# Designing a minibinder against a small secreted fungal protein

The target, a small secreted protein from Sordariomycetes (possibly one domain of it): MISTILYILLLQAVAQVQGVPLNVTALSSRDGISVIQCWQLAAIPEEARSAMNYDLGEMEKASWSIIQPRTTVGEAWAPRFQLTMVLNGLIRVTSPAPVPNGSSSTPSPAAGSMAAGGPEVTHTAYLMPGTVVSSMVIAADTKAVSTIRGHFTEFPSDEPTVLVQIPFQGDRAPEHKVLYDGQCRSV

The starting binder, 65 residues long: DDDDDDERLAAYKAIFLEMAEDFTNPEELEEKFFDFLEEYVDDMTSSQFRELRKLFNELLAAFEQ

Here is the predicted structure of the unmutated complex.
Amino acid sequence: MISTILYILLLQAVAQVQGVPLNVTALSSRDGISVIQCWQLAAIPEEARSAMNYDLGEMEKASWSIIQPRTTVGEAWAPRFQLTMVLNGLIRVTSPAPVPNGSSSTPSPAAGSMAAGGPEVTHTAYLMPGTVVSSMVIAADTKAVSTIRGHFTEFPSDEPTVLVQIPFQGDRAPEHKVLYDGQCRSV
Amino acid sequence: DDDDDDERLAAYKAIFLEMAEDFTNPEELEEKFFDFLEEYVDDMTSSQFRELRKLFNELLAAFEQ
Repeated sequence: MISTILYILLLQAVAQVQGVPLNVTALSSRDGISVIQCWQLAAIPEEARSAMNYDLGEMEKASWSIIQPRTTVGEAWAPRFQLTMVLNGLIRVTSPAPVPNGSSSTPSPAAGSMAAGGPEVTHTAYLMPGTVVSSMVIAADTKAVSTIRGHFTEFPSDEPTVLVQIPFQGDRAPEHKVLYDGQCRSV
Repeated sequence: DDDDDDERLAAYKAIFLEMAEDFTNPEELEEKFFDFLEEYVDDMTSSQFRELRKLFNELLAAFEQ
């Protein structure tokens, strides 16, 4: 029993020394089309005052946004490179389907060879308070970069969704590495 | 009214737990939770949603033990 407690305390100390990178879901752009990605930020974790701290960089004026329940915005773009934090409610964000070559009125079927993971991949992200990894998103798909298609935004909660939105100074996103397409997983 | 909400909440919990019953890692659990939201969130009240999110967080935390 005492050895177990000491072992647990030791594991926690080792984890804090190494630090864990910060991963944040992002709305980005690829070939003019908005995409959802998981970004690992370059911010170096720094342990202080009983917390692991991540410097997100310089910010501009924050805004407080209140969205009515059950609101569908539809196609949208980031107005600025900005951090968005969800304080109440829920955001459902969907990346668009890729633009098909030629006239695509007939989906290509067929013979089971294109089941999942084919070229028509969309992603949906659910952003909500009360989770470690899903309570904020970086919006970086401005109309200047997502010139063809934006993302799609819905607020499906039956209560207001409350956001704080803070543009990054210098009109650029934090340094990062793209880990994968889609919403960050909390692992 | 309150009884109906509790019955639907219990049904949602049962559905999510069945969807997630054979998960083997936290990523699979998260995928099941988002699949569940895609199917049901438009019909949930915010109170029901918060309870499902709480259940998800509890299950996720159990993996870290």

The site comprised strand residues of the target, including R70, R92 and Y126, and loops around L90, M128–S134, P156–E159 and Q183–S186. The binder met it with helix 2, helix 3 and the loop between them.

All structures and binding outcomes here were computed rather than measured. Each variant was made from, and compared with, the best design so far, called the template.

## 1. V41T and R53D

The binder bearing V41T and R53D was predicted to underperform the template. V41 had only grazed the target, whereas R53 had lain along target M128–T131 and hydrogen-bonded to the P129 backbone. The variant could not be placed reliably. A short, acidic aspartate probably could not replace arginine there, although V41T may have contributed.

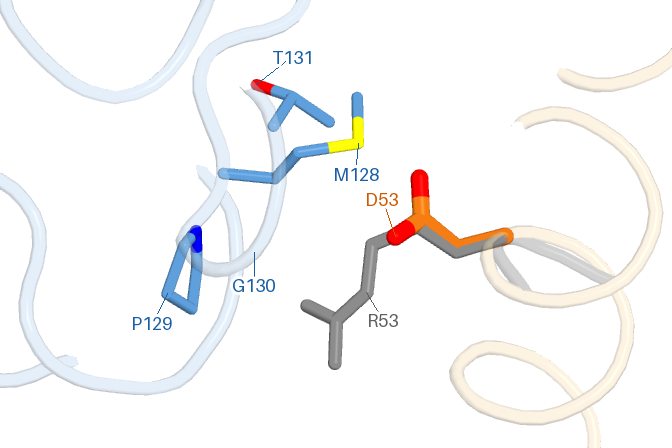
R53D beside target M128–T131, with the variant overlaid on the earlier pose (old side chain gray, new orange, target residues blue). These views use one predicted model apiece and draw its polar contacts as dashes; some don't hold up in repeat predictions, and the text doesn't count them.

## 2. E27K and V41A

E27K with V41A was computed to be binding-neutral. K27 still touched target R185, despite their like charges, but no longer reached target V187. Alanine at 41 brushed the target as lightly as valine had. Neither original side chain appeared essential, and the template was kept.

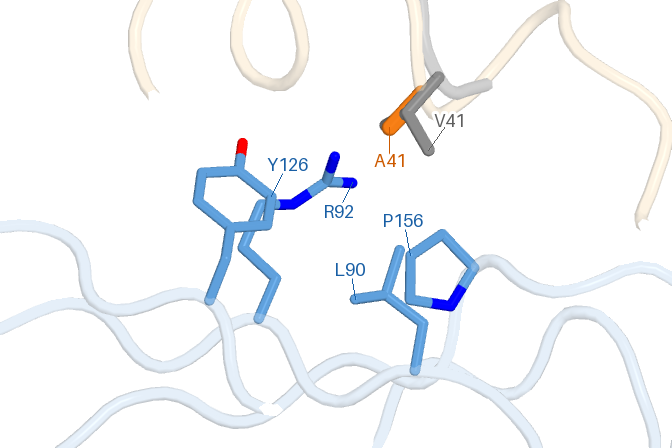
V41A near target L90, R92, Y126 and P156.

## 3. R50K and R53K

R50K and R53K, when placed in the template, shifted predicted binding favorably. K50 preserved the salt bridge to target E159. K53 touched less of the target loop but retained M128 and the hydrogen bond to the P129 backbone. Elsewhere, binder E31 gained a salt bridge to target R185. Lysine seemed sufficient at both positions, though the source of the gain was unclear. This variant became the template.

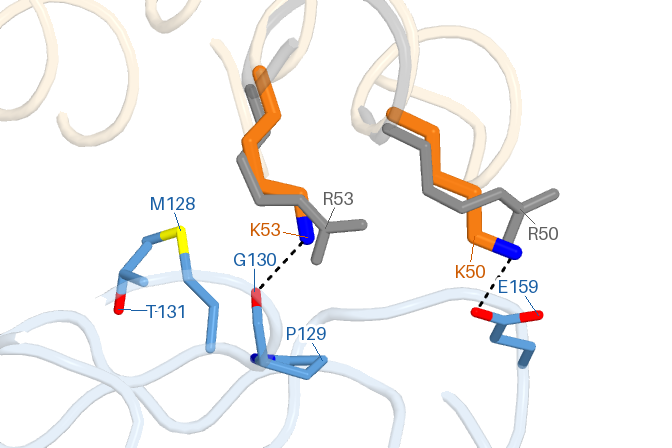
R50K and R53K with target M128–T131 and E159.

## 4. L37V and K53Y

The binder carrying L37V and K53Y fell behind the template in predicted binding, and its position on the target was uncertain. L37 had rested against target Y126, which the shorter valine might not reach. Tyrosine at 53 lacked the flexible, positive side chain that had bonded to the target P129 backbone. Either change could have been responsible.

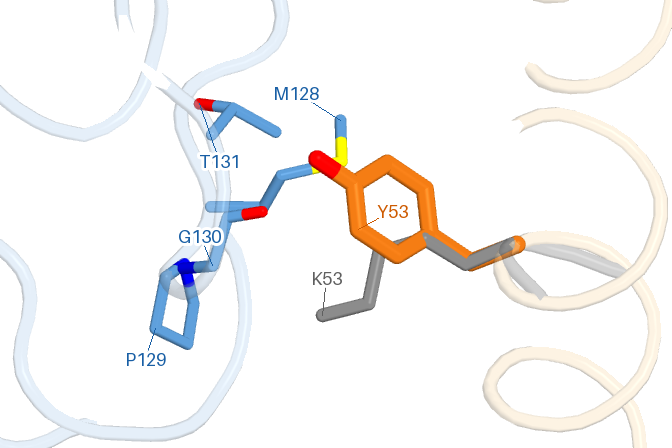
K53Y beside target M128–T131, with the variant overlaid on the earlier pose.

## 5. E31P and E38D

E31P with E38D was neutral for modelled binding and was not retained. D38, though shorter, kept the hydrogen bond to target Y126. P31 made no steady contact, and both its position and binder E27 lost salt bridges to target R185. These charge pairs therefore seemed dispensable.

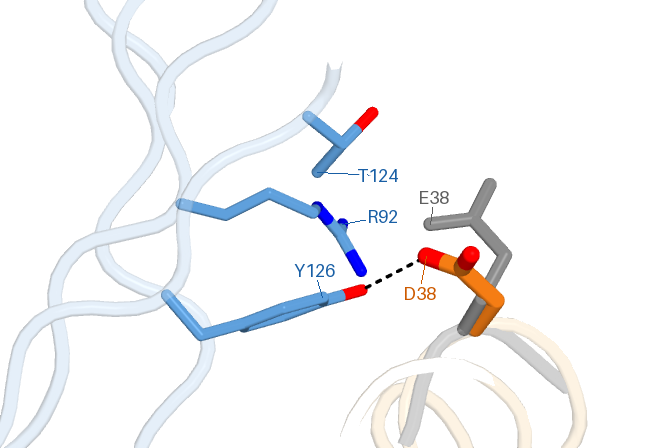
E38D near target R92, T124 and Y126.

## 6. M44K and S46Y

Placing M44K and S46Y in the template shifted predicted binding sharply for the worse. The M44 backbone had hydrogen-bonded to target R70, while S46 had bonded to target D158 and touched E159. No dependable arrangement emerged for the variant. Tyrosine may have crowded this close approach, and lysine may have been repelled by R70.

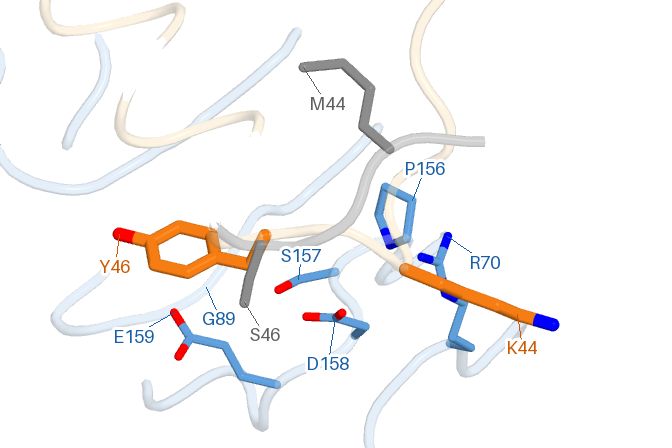
M44K and S46Y near target R70 and P156–E159, with the variant overlaid on the earlier pose.

## 7. E31Q and D42M

The binder with E31Q and D42M was predicted to bind less well than the template, and its docking was unresolved. Both substitutions removed an acid from a salt bridge, E31 with target R185 and D42 with target R92. Because variant 5 had tolerated losing the former, D42M was the likelier cause.

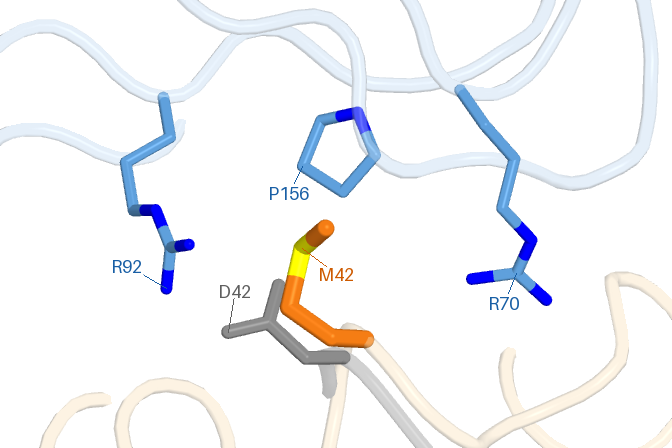
D42M near target R70, R92 and P156.

## 8. E30L and S46A

E30L with S46A was a gain for predicted binding. E30 had hydrogen-bonded to target S186; leucine instead nestled against target V133 and R185. A46 lost serine's side-chain hydrogen bond to target D158 but kept the backbone one. Nonpolar contact at 30 plausibly outweighed the lost polar bonds, although the substitutions were not separated. Both entered the template.

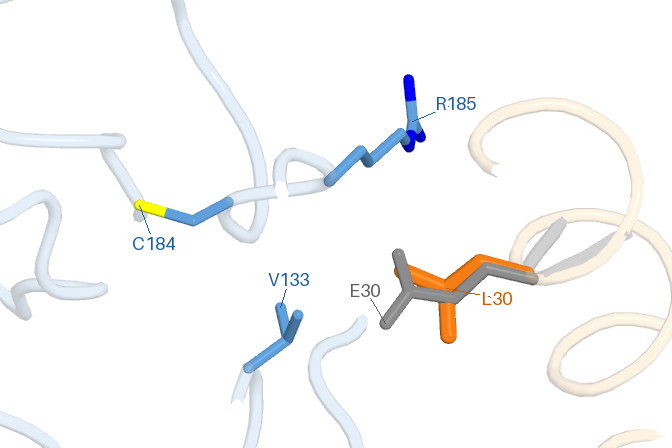
E30L beside target V133, C184 and R185, with the old binder overlaid on the new pose.

## 9. L30I and T45V

L30I and T45V, when introduced, left computed binding about where it was. Isoleucine met the same target residues as leucine, V133 and R185, suggesting that either aliphatic shape suited this patch. Position 45 remained peripheral, only skimming target D158. The template stood.

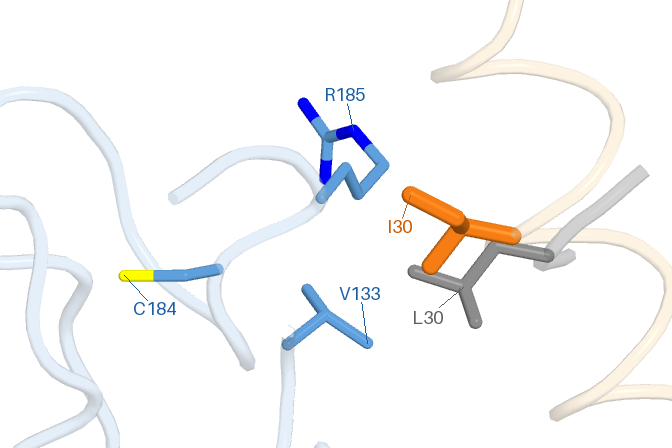
L30I beside target V133, C184 and R185.

## 10. L37G and E38K

The binder bearing L37G and E38K was predicted to perform far below the template, with no trustworthy placement. L37 had leaned on target Y126, which E38 touched only lightly in this template. Glycine removed the nonpolar side chain and tends to weaken helices, while lysine brought positive charge toward target R92. Their effects could not be distinguished.

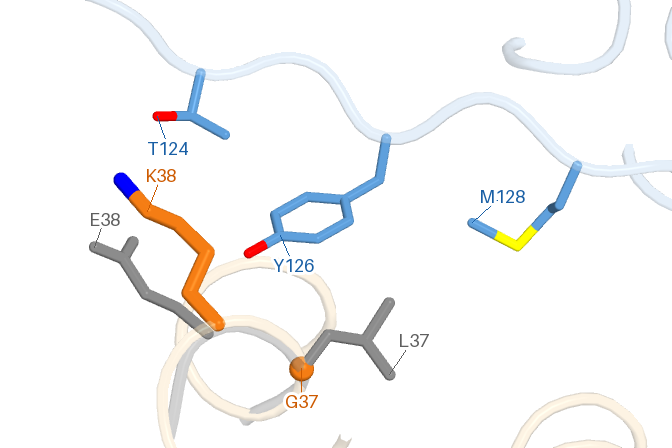
L37G and E38K near target T124, Y126 and M128, with the variant overlaid on the earlier pose.

## 11. P26L and F34V

P26L with F34V was a large loss for predicted binding. The F34 ring had spanned target Y126 and Q183, but valine reached only Y126. Binder E31 also lost hold of target R185. Position 26 went from no steady contact to a faint one with R185, so the missing ring seemed the more probable cause.

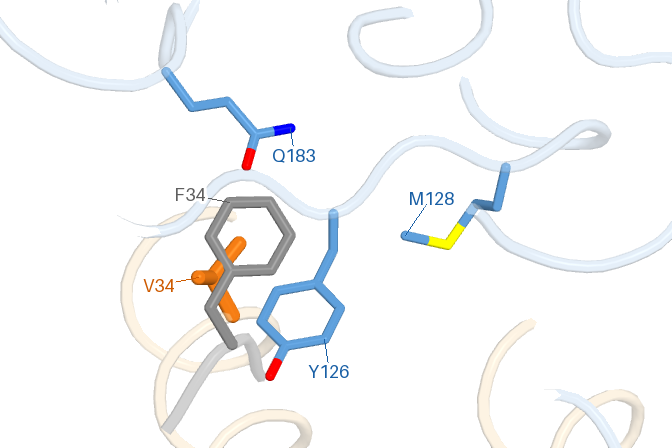
F34V near target Y126, M128 and Q183.

## 12. E27K and N57L

Adding E27K and N57L to the template shifted modelled binding very unfavorably. K27 again sat near the like charge of target R185. L57 still touched target G130 but could not form asparagine's hydrogen bond to its backbone. E27K had been tolerated in variant 2, which pointed to N57L, though that template had been different.

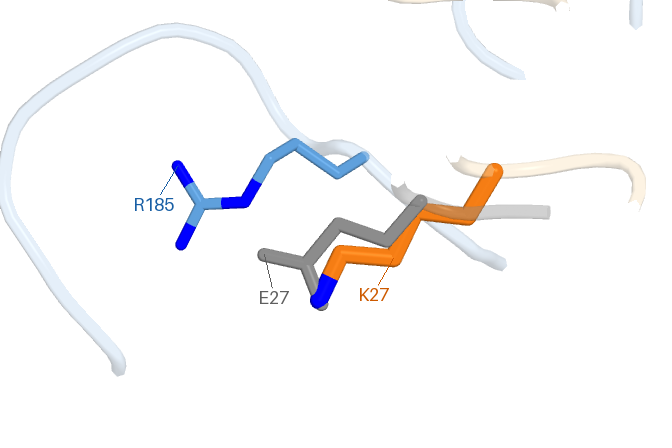
E27K beside target R185.

## 13. M44W and A46W

The binder carrying M44W and A46W was predicted to underperform the template by a wide margin. Both positions had approached the target closely enough for backbone hydrogen bonds, to R70 and D158 respectively. The variant had no reliable fit. As in variant 6, bulk at 46 may have held the chains apart, but position 44 had again changed too.

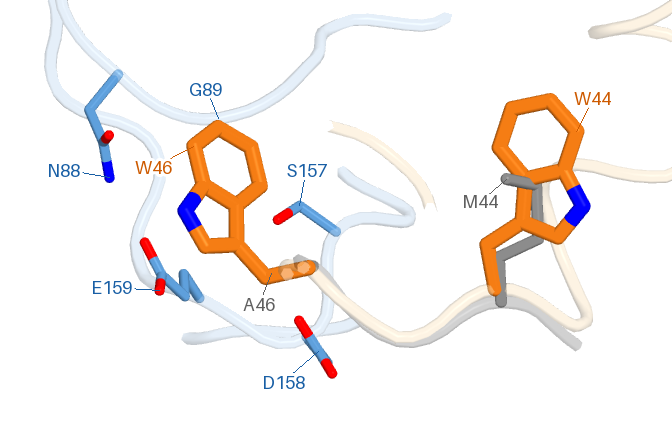
M44W and A46W near target N88, G89 and S157–E159, with the variant overlaid on the earlier pose.

## 14. E31D and F56Y

E31D with F56Y was a computed gain for binding. D31 stayed against target R185 without the salt bridge. F56 had scarcely reached target T131, whereas tyrosine settled against it. That fuller contact, by a more polar ring suited to a threonine neighbor, may have explained the gain. Both substitutions were carried forward.

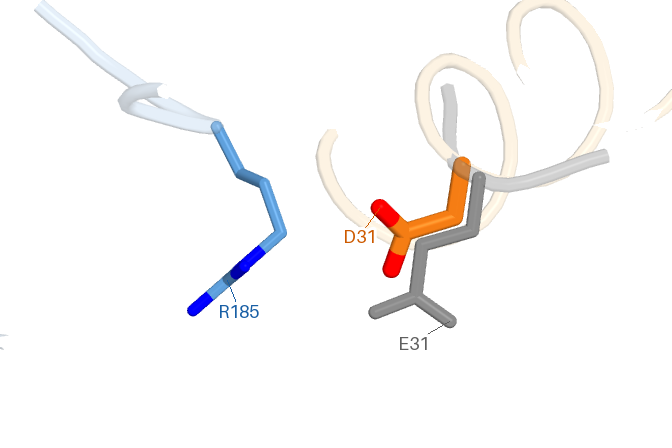
E31D beside target R185.

## 15. E27A and L30E

E27A and L30E, when placed in the template, shifted predicted binding unfavorably. A27 kept target R185 but lost S186. Glutamate at 30 recovered its hydrogen bonds to S186 and gave up target V133, while binder D31 and K53 lost contact with target R185 and T131, respectively. This supported a nonpolar preference at 30, although E27A may have shared the cost. The template was kept.

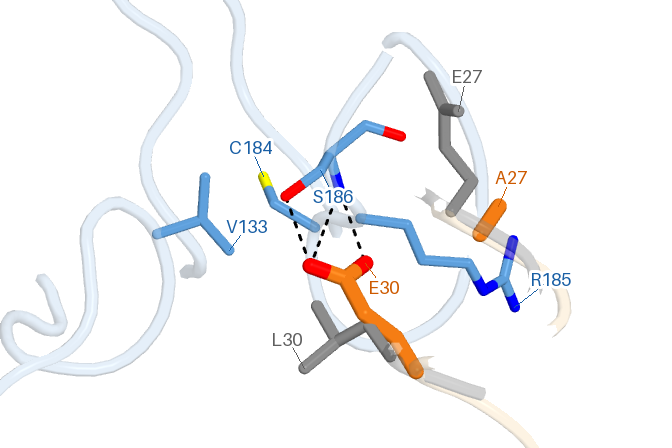
E27A and L30E near target V133 and C184–S186.

## The final design

Variant 14 was the best overall, combining E30L, E31D, S46A, R50K, R53K and F56Y. Its predicted binding far exceeded that of the start, and its interface was modelled with confidence.

Its sequence: DDDDDDERLAAYKAIFLEMAEDFTNPEELLDKFFDFLEEYVDDMTASQFKELKKLYNELLAAFEQ

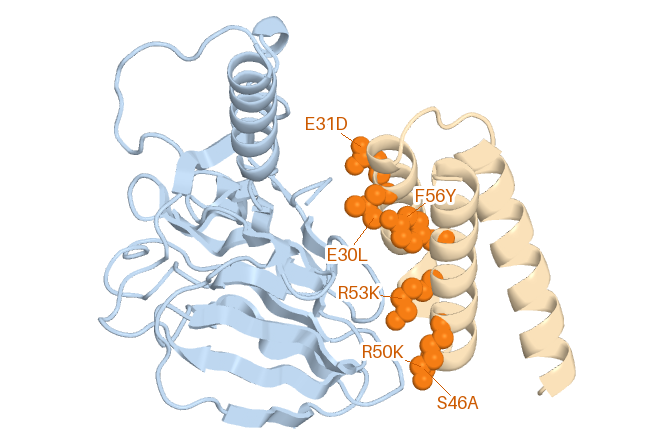
The final complex, with the target pale blue, the binder pale orange and side chains that differ from the start as orange spheres.

## What the target wants

The predictions favored a nonpolar face on binder helix 2: leucine or isoleucine at 30 against target V133 and R185, and F34 and L37 against target Y126. Binder F33 and F49 covered target M128 but were never varied. Polar partners surrounded this core, with an acid at 38 for target Y126, D42 for target R92 and lysine at 50 for target E159. The target's M128–T131 loop appeared best served by binder K53, Y56 and N57. Binder position 46 seemed to need a small residue, allowing its backbone to reach target D158, with methionine retained at 44.

The predictions disfavored variants that shrank binder 34 or 37, replaced 44 while enlarging 46, put aspartate or tyrosine at 53, or made 42 or 57 nonpolar. Salt bridges to target R185 appeared optional. Because substitutions always came in pairs, each single-position preference remained an inference.